Biochemist: The site on this phosphoesterase from the Terrabacteria group mixes hydrophobic side chains with charged groups and exposed backbone. How does a nanobody cover the greasy parts while satisfying the polar ones?

The target is MATIGVLSDTHLPKKGPQLPGIVLDKLQGVDLILHAGDLTTVSVLQSLTQIAPVQAVAGNVDPPELAAQLGWTRIVNVAGNRIGLTHGHLGHGKSTPERAWNTFAGQRTDIIIFGHSHISHEEWRDGVLLLNPGSPTDKRRQPNFSFCLLHISQQIEIEWVFFV

The starting nanobody is EVQLVESGGGLVQPGGSLRLSCAASGFTVRSYVIGWFRQAPGQEREFVAWIIGSANIHYYSDSAKGRFTISRDNAKNTVYLQMNSLKPEDTGVYFCAKGGPRSTERESYDSWGQGTQVTVSS

Backbone model:
Amino acid sequence: MATIGVLSDTHLPKKGPQLPGIVLDKLQGVDLILHAGDLTTVSVLQSLTQIAPVQAVAGNVDPPELAAQLGWTRIVNVAGNRIGLTHGHLGHGKSTPERAWNTFAGQRTDIIIFGHSHISHEEWRDGVLLLNPGSPTDKRRQPNFSFCLLHISQQIEIEWVFFV
Amino acid sequence: EVQLVESGGGLVQPGGSLRLSCAASGFTVRSYVIGWFRQAPGQEREFVAWIIGSANIHYYSDSAKGRFTISRDNAKNTVYLQMNSLKPEDTGVYFCAKGGPRSTERESYDSWGQGTQVTVSS
């Protein structure tokens, strides 16, 4: 079993000096942290790396130097599952979920994780989990801040964390 | 003393396969990021794959994905690189390296093996 922390759209320091305590507490003990972009400083990666290994991609408002470091897409293999990671601001499609979906067209994935919209999204499409964790720092018009944990073994289980 | 010893290299024809081994001592492979890198003559060392911790979490370069598989045997304290569909471009010296417990960045690899030669030619 692997436990994966899934975040996106932290927008620090603009949305606060540091990640919320509930995020840091819930992430303790995870095997890997995935961040789907709009960090927007390397200090977010440094903070998360104190907890677990981090894999991240750049979003549309990340500085150019950070975007060059991170890139726009990744595929990470976790316990036999291929996880596609993208922000969702690039690619073909009228909506963020469609752009994320189409980013990995022609590539075998079991999970696609994206961000950009700040809207939590959980959808199974053609056997692939299409997942946006929302934002733990910038909920926009959503009722809650959010992020999630993935528990991956023989099956994929999502533990949502919603908070005010 | 941290040591990493690569083996399994050799001469193979295009389309062939090789399995490289990285036997580790002085640390537990389960507790660290372990990477494979390669270096062609006159080129800089390039990333091939890494594997993390006790979970089966791994990642491949664009040139390796779909053809290479990184794996680990914790009982033997050994990491493997199974290389299939080999091409002449894969020719080089292959190194395994120990990173930190939580960083996969190239700069975090602090211990390296001596390398094993892989040559792909007809």
């Amino acid at each position: 079993m692997a436990t994966i922390g899934v975040l996106s759209d932290t927008h620090l320091p603009k949305k606060g000096p540091q990640l919320p305590g509930i995020v840091l507490d819930k992430l303790q003990g995870v095997d890997l942290i995935l961040h789907a972009g709009d960090l927007t400083t390397v200090s977010v990666l440094q903070s998360l790396t104190q907890i677990a290994p981090v894999q991240a991609v750049a979003g549309n408002v990340d500085p150019p130097e950070l975007a060059a470091q991170l890139g726009w897409t990744r595929i990470v293999n976790v316990a036999g599952n291929r996880i596609g990671l993208t922000h969702g601001h690039l690619g073909h499609g009228k909506s963020t979920p469609e752009r994320a979906w189409n980013t990995f067209a022609g590539q075998r994935t079991d999970i696609i994780i994206f961000g950009h919209s700040h809207i939590s999204h959980e959808e199974w499409r053609d056997g692939v989990l299409l997942l946006n964790p929302g934002s733990p720092t910038d909920k926009r018009r959503q009722p809650n801040f959010s992020f999630c944990l993935l528990h991956i073994s023989q099956q994929i289980e999502i533990e949502w964390v919603f908070f005010v | 003393e941290v040591q990493l010893v690569e083996s399994g290299g050799g001469l193979v024809q295009p389309g062939g396969s090789l399995r490289l081994s990285c036997a580790a001592s002085g640390f537990t492979v389960r507790s660290y990021v372990i990477g494979w890198f390669r270096q062609a003559p006159g080129q800089e060392r390039e990333f091939v794959a890494w594997i993390i911790g006790s979970a089966n979490i791994h990642y491949y370069s664009d040139s390796a994905k779909g053809r290479f598989t990184i794996s680990r045997d914790n009982a033997k304290n050994t990491v493997y690189l199974q290389m299939n569909s080999l091409k002449p471009e894969d020719t080089g010296v292959y190194f395994c390296a120990k990173g930190g417990p939580r960083s996969t960045e190239r700069e975090s690899y602090d211990s390296w093996g001596q390398g094993t030669q892989v040559t792909v030619s007809s």

Structural biologist: We can compare mutants, each built on the running best. All structures and outcomes are computed rather than measured, with each effect coming from a comparison of predicted interfaces. Numbering runs sequentially along each chain, not by an antibody scheme.

Biochemist: What happens with the nanobody's tyrosine 59 to methionine?

Structural biologist: Tyr59, in CDR2, rests against target Ile75. The mutation is predicted to improve binding greatly and is carried forward. Met59 lies against target Arg74 instead, and nanobody Asn56 loses a backbone hydrogen bond to target Ala79. A flexible chain may fit this strand better than a ring.

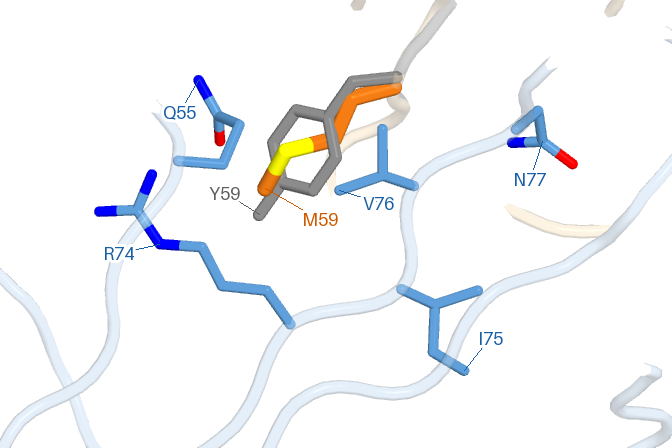
Tyrosine 59 to methionine near target Arg74 and Ile75, with the old side chain gray, the new one orange and target residues blue. These views use one predicted model apiece and draw its polar contacts as dashes; only those that persist from model to model count as bonds in the text.

Biochemist: And asparagine 56 to methionine with arginine 102 to tryptophan?

Structural biologist: Asn56 grazes target residues 77 to 79. Arg102, in CDR3, hydrogen-bonds to the backbone of target Thr49 and contacts Thr49, Ala52 and Pro53. The pair is expected to hurt badly, and no reliable pose emerges. Losing the arginine's contacts is a plausible cause, though neither mutation is isolated.

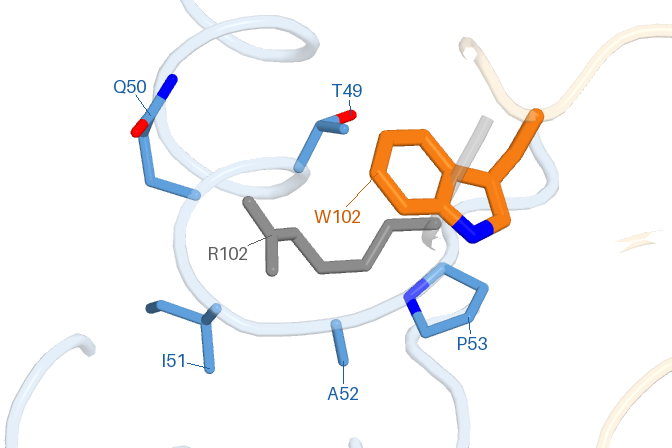
Arginine 102 to tryptophan, overlaid on the earlier pose beside target Thr49 through Pro53.

Biochemist: What about serine 54 to asparagine with isoleucine 57 to valine?

Structural biologist: In CDR2, Ser54 brushes target Asp31, while Ile57 sits against target Asp31, Leu32 and Val78. This mutant is predicted to impair binding. Asn54 has no steady partner and Val57 loses Asp31, although nanobody Arg102 gains a hydrogen bond to the target's Gln50 backbone. The shorter valine may underfill its space.

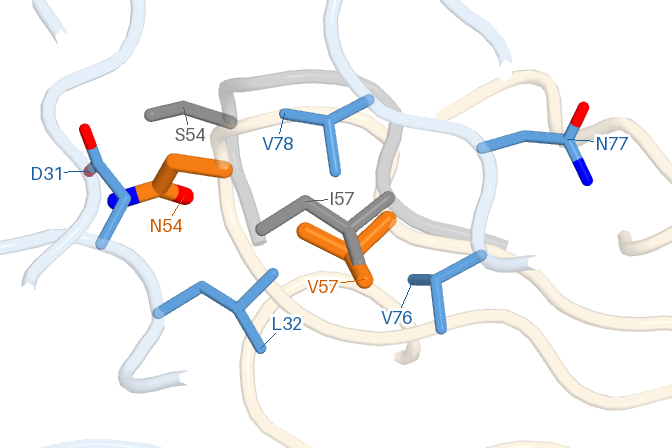
Serine 54 to asparagine and isoleucine 57 to valine, near target Asp31, Leu32 and Val78.

Biochemist: And serine 54 to lysine, alone?

Structural biologist: Ser54 has only that light touch on target Asp31. Lysine is expected to help, and it joins the running best. It makes no lasting contact, and nanobody Ala55 slips off Asp31, so contacts don't explain the gain. Longer-range attraction to the aspartate might.

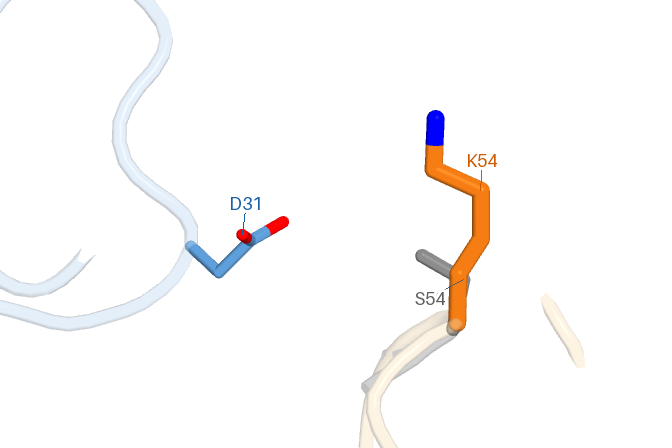
Serine 54 to lysine, beside target Asp31.

Biochemist: How about isoleucine 52 to valine with asparagine 56 to glutamate?

Structural biologist: Ile52, also in CDR2, leans on target Pro53, and Asn56 just reaches target Asn77. Together the mutations are predicted to improve binding, so both are kept. Val52 and Glu56 make the same contacts as before, while nanobody Ala55 returns to target Asp31. The loop may settle more snugly, but neither mutation can take the credit alone.

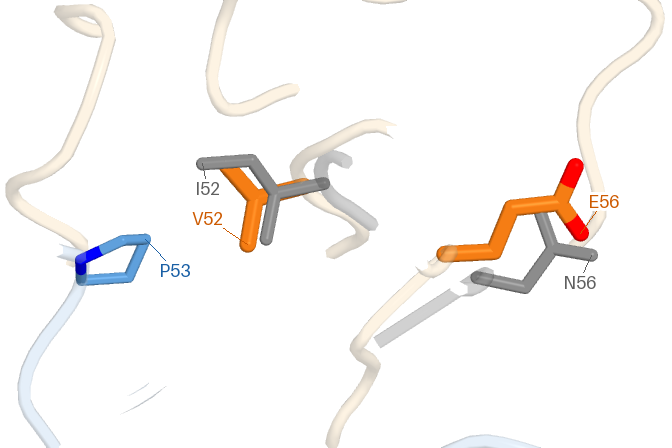
Isoleucine 52 to valine and asparagine 56 to glutamate, with target Pro53.

Biochemist: What of lysine 54 to glutamate with threonine 104 to valine?

Structural biologist: Lys54 now skims target Asp31, and Thr104, in CDR3, hydrogen-bonds to target Gln55. This combination is expected to hurt severely. Glu54 finds no steady contact, Val104 only grazes target Val54 and Gln55, and nanobody Ala55 loses Asp31. Valine is about threonine's size but lacks its hydroxyl, and glutamate may repel the aspartate. Either could be responsible.

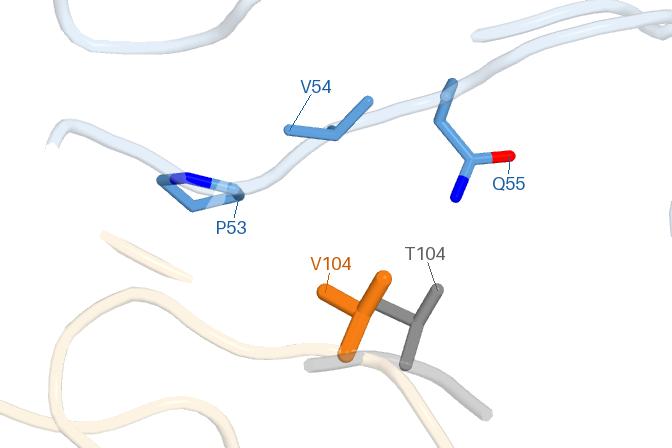
Threonine 104 to valine, near target Pro53, Val54 and Gln55.

Biochemist: And alanine 55 to glutamate?

Structural biologist: Ala55 sits against target Asp31. The swap is predicted to impair binding. Glu55 lies against target Ala2 instead, perhaps because a longer, acidic side chain is poorly accommodated next to the aspartate.

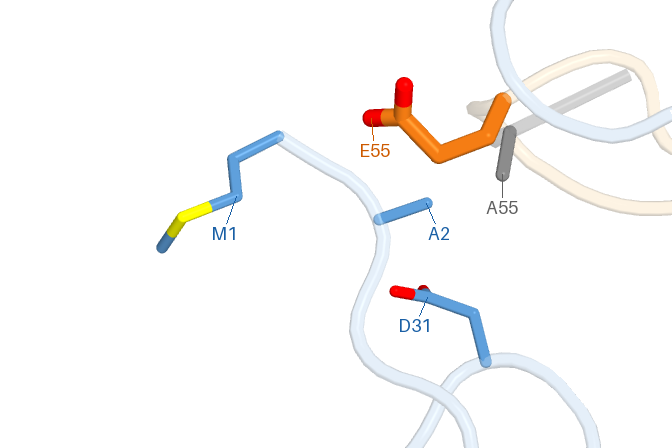
Alanine 55 to glutamate, with target Met1, Ala2 and Asp31.

Biochemist: What does histidine 58 to threonine do alongside proline 101 to tryptophan?

Structural biologist: His58, in CDR2, rests on target Asn77 and makes two hydrogen bonds to it through its own backbone. Pro101, in CDR3, lightly touches target Pro53. Changing both is expected to hurt a great deal. The nanobody can't be placed with confidence, so there are no contacts to tell the two effects apart.

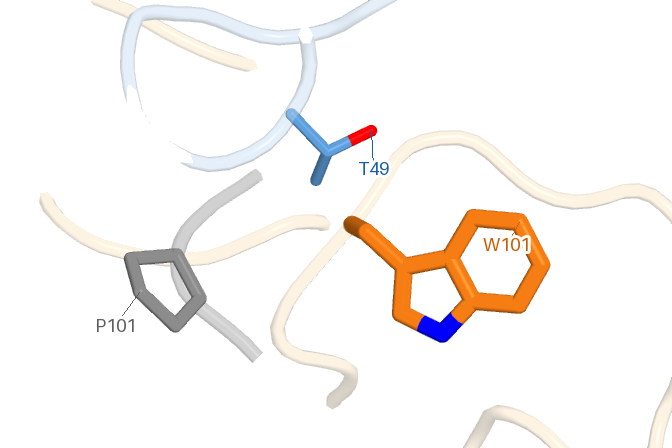
Proline 101 to tryptophan, overlaid on the earlier pose near target Thr49.

Biochemist: Then histidine 58 to threonine by itself?

Structural biologist: Starting from those same contacts with target Asn77, binding is predicted to stay about the same, and the running best keeps histidine. Thr58 preserves both backbone bonds and trades the packing for another hydrogen bond to Asn77. The backbone probably matters most here, which points to Trp101 as the trouble in the double mutant.

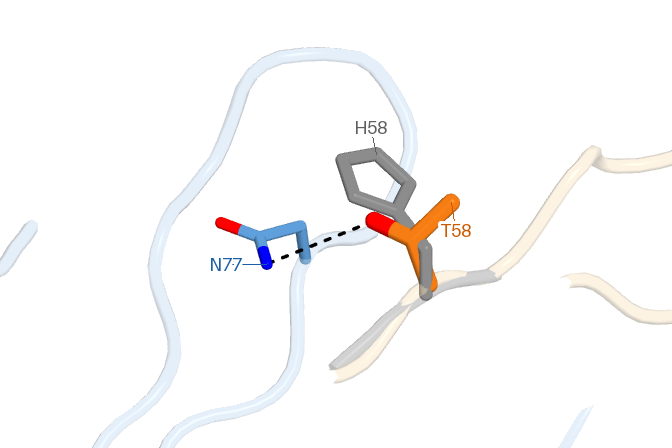
Histidine 58 to threonine, beside target Asn77.

Biochemist: And isoleucine 57 to leucine?

Structural biologist: Ile57 nestles among target Asp31, Leu32 and Val78. Although the two residues are isomers, the mutation is predicted to impair binding sharply. Leu57 keeps Leu32 and Val78 but exchanges Asp31 for target Pro53. Taken with the valine mutant, this suggests that both isoleucine's length and its branching near the backbone suit the spot.

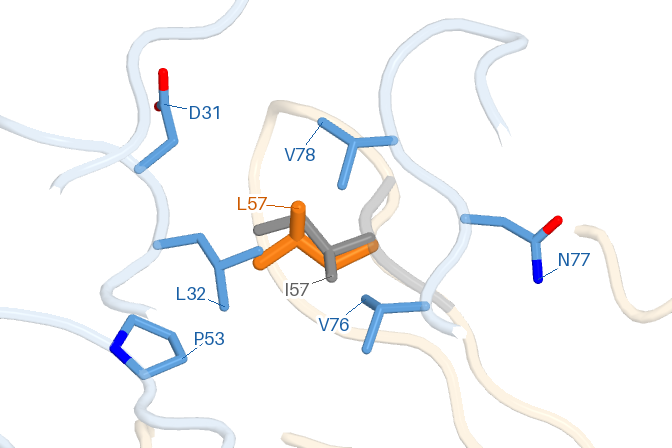
Isoleucine 57 to leucine, among target Asp31, Leu32, Pro53 and Val78.

Biochemist: What about valine 52 to glutamate?

Structural biologist: Val52 presses on target Pro53. Glutamate is expected to hurt greatly, leaving no trustworthy pose. A carboxylate against that nonpolar ring would probably shed water without gaining a polar partner.

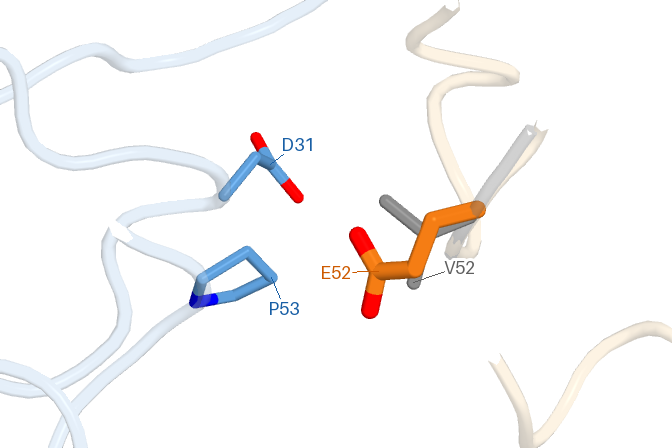
Valine 52 to glutamate, overlaid on the earlier pose near target Asp31 and Pro53.

Biochemist: And lysine 54 to leucine?

Structural biologist: Lys54 makes only glancing contact with target Asp31. Even so, leucine is predicted to impair binding severely, and the complex has no dependable arrangement. A useful positive charge near the aspartate would fit all the variants at this position, though that remains an inference.

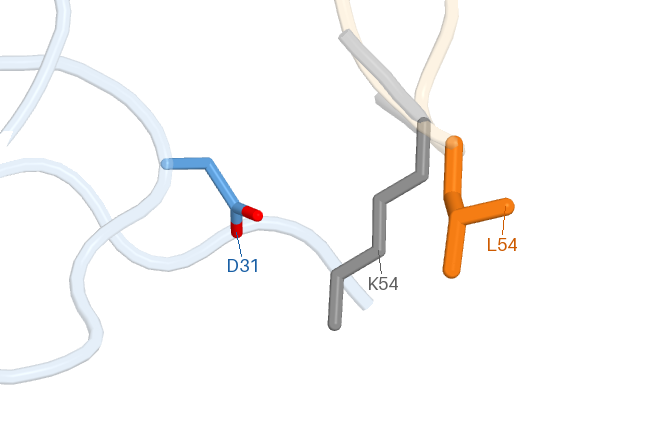
Lysine 54 to leucine, beside target Asp31.

Biochemist: How does alanine 55 to tryptophan fare with methionine 59 to histidine?

Structural biologist: Ala55 contacts target Asp31, and Met59 contacts target Arg74. The pair is expected to hurt. Yet Trp55 spreads over target Met1, Ala2 and Asp31 and hydrogen-bonds to Asp31, while His59 keeps Arg74 and hydrogen-bonds to the target's Ile75 backbone. The added contacts don't explain the result; burying polar groups may cost more than the new bonds repay.

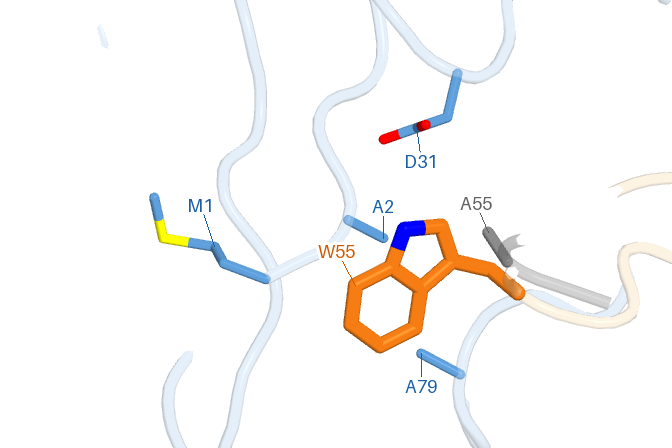
Alanine 55 to tryptophan, with target Met1, Ala2, Asp31 and Ala79.

Biochemist: And tryptophan 50 to tyrosine?

Structural biologist: Trp50, in CDR2, lies against target Gln55. Tyrosine is predicted to impair binding by a wide margin, with no convincing pose. Its smaller ring presumably can't replace the broad face of the indole.

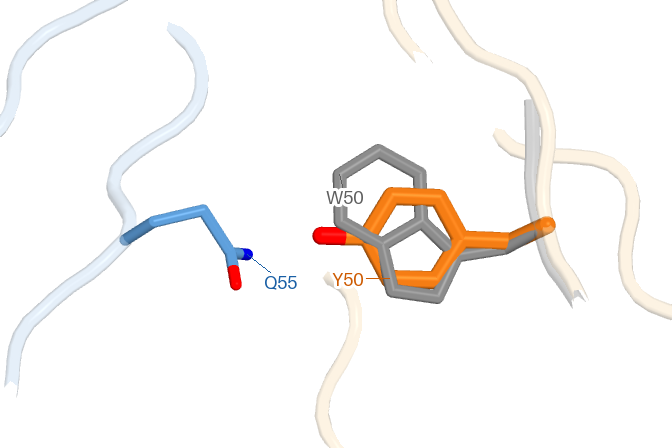
Tryptophan 50 to tyrosine, overlaid on the earlier pose beside target Gln55.

Biochemist: What about methionine 59 to glutamine with arginine 102 to serine?

Structural biologist: Met59 rests on target Arg74. Arg102 stretches across target Thr49, Gln50, Ala52 and Pro53, hydrogen-bonding to the Thr49 backbone. Replacing both is expected to hurt heavily, and the pose becomes uncertain. Serine lacks arginine's reach and glutamine is more polar than methionine, so either may contribute.

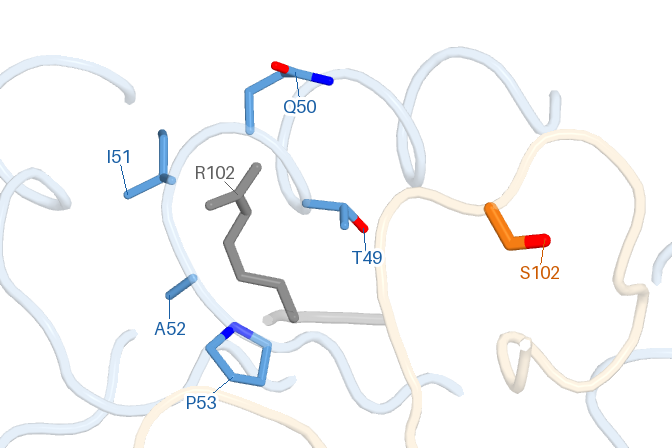
Arginine 102 to serine, overlaid on the earlier pose beside target Thr49 through Pro53.

Biochemist: And proline 101 to valine?

Structural biologist: Pro101 scarcely meets target Pro53. Still, valine is predicted to impair binding greatly, and no reliable placement results. So slight a contact doesn't account for that. Proline's restricted backbone may shape CDR3 and position nanobody Arg102, which would also fit the Trp101 mutant.

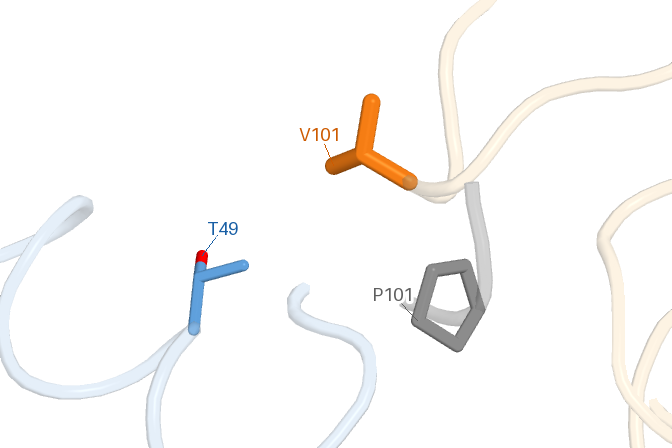
Proline 101 to valine, overlaid on the earlier pose near target Thr49.

Biochemist: What does valine 52 to proline do?

Structural biologist: Val52 sits on target Pro53. Proline is expected to hurt badly, giving no credible pose. Though nonpolar, it removes a backbone NH and constrains the chain, which may distort CDR2.

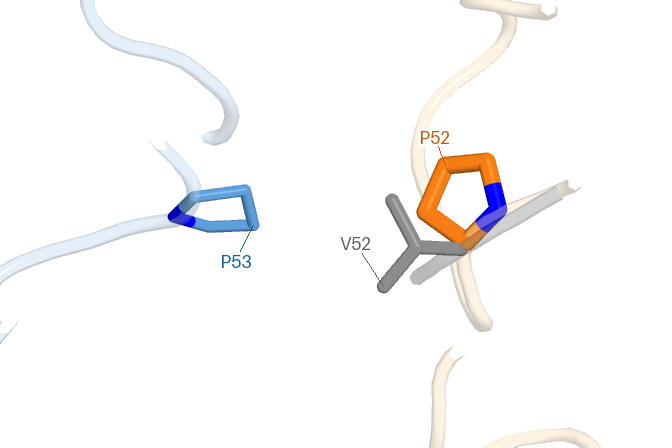
Valine 52 to proline, overlaid on the earlier pose beside target Pro53.

Biochemist: Which design comes out best overall?

Structural biologist: The one combining isoleucine 52 to valine, serine 54 to lysine, asparagine 56 to glutamate and tyrosine 59 to methionine. Its interface is modelled with confidence, and it is predicted to bind far better than the start.

Its sequence is EVQLVESGGGLVQPGGSLRLSCAASGFTVRSYVIGWFRQAPGQEREFVAWIVGKAEIHMYSDSAKGRFTISRDNAKNTVYLQMNSLKPEDTGVYFCAKGGPRSTERESYDSWGQGTQVTVSS

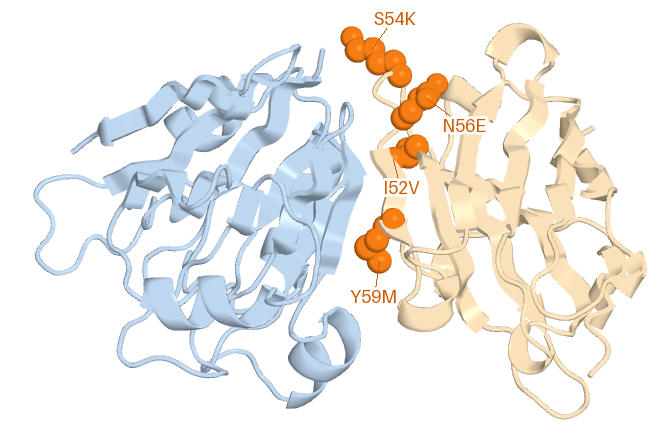
The whole final complex, with the target pale blue, the nanobody pale orange and side chains that differ from the start as orange spheres.

Biochemist: So what does this target want from a binder?

Structural biologist: The predictions favor closely fitted nonpolar side chains in CDR2: Trp50 on target Gln55, Val52 on target Pro53, Ile57 against target Leu32 and Val78, and Met59 along target Arg74. Nanobody position 58 bonds to target Asn77 through its backbone and accepts histidine or threonine. Near target Asp31, they favor a positive Lys54 and a small Ala55. In CDR3, they favor keeping Pro101, the long Arg102 that reaches the target's Thr49 backbone, and Thr104 with its hydrogen bond to target Gln55.

They disfavor glutamate at nanobody positions 52 and 55, and probably 54, along with proline at 52, leucine at 54 and replacing Pro101. Even conservative swaps, such as leucine at 57 or tyrosine at 50, are expected to be costly, and extra contacts alone are no sign of a better design.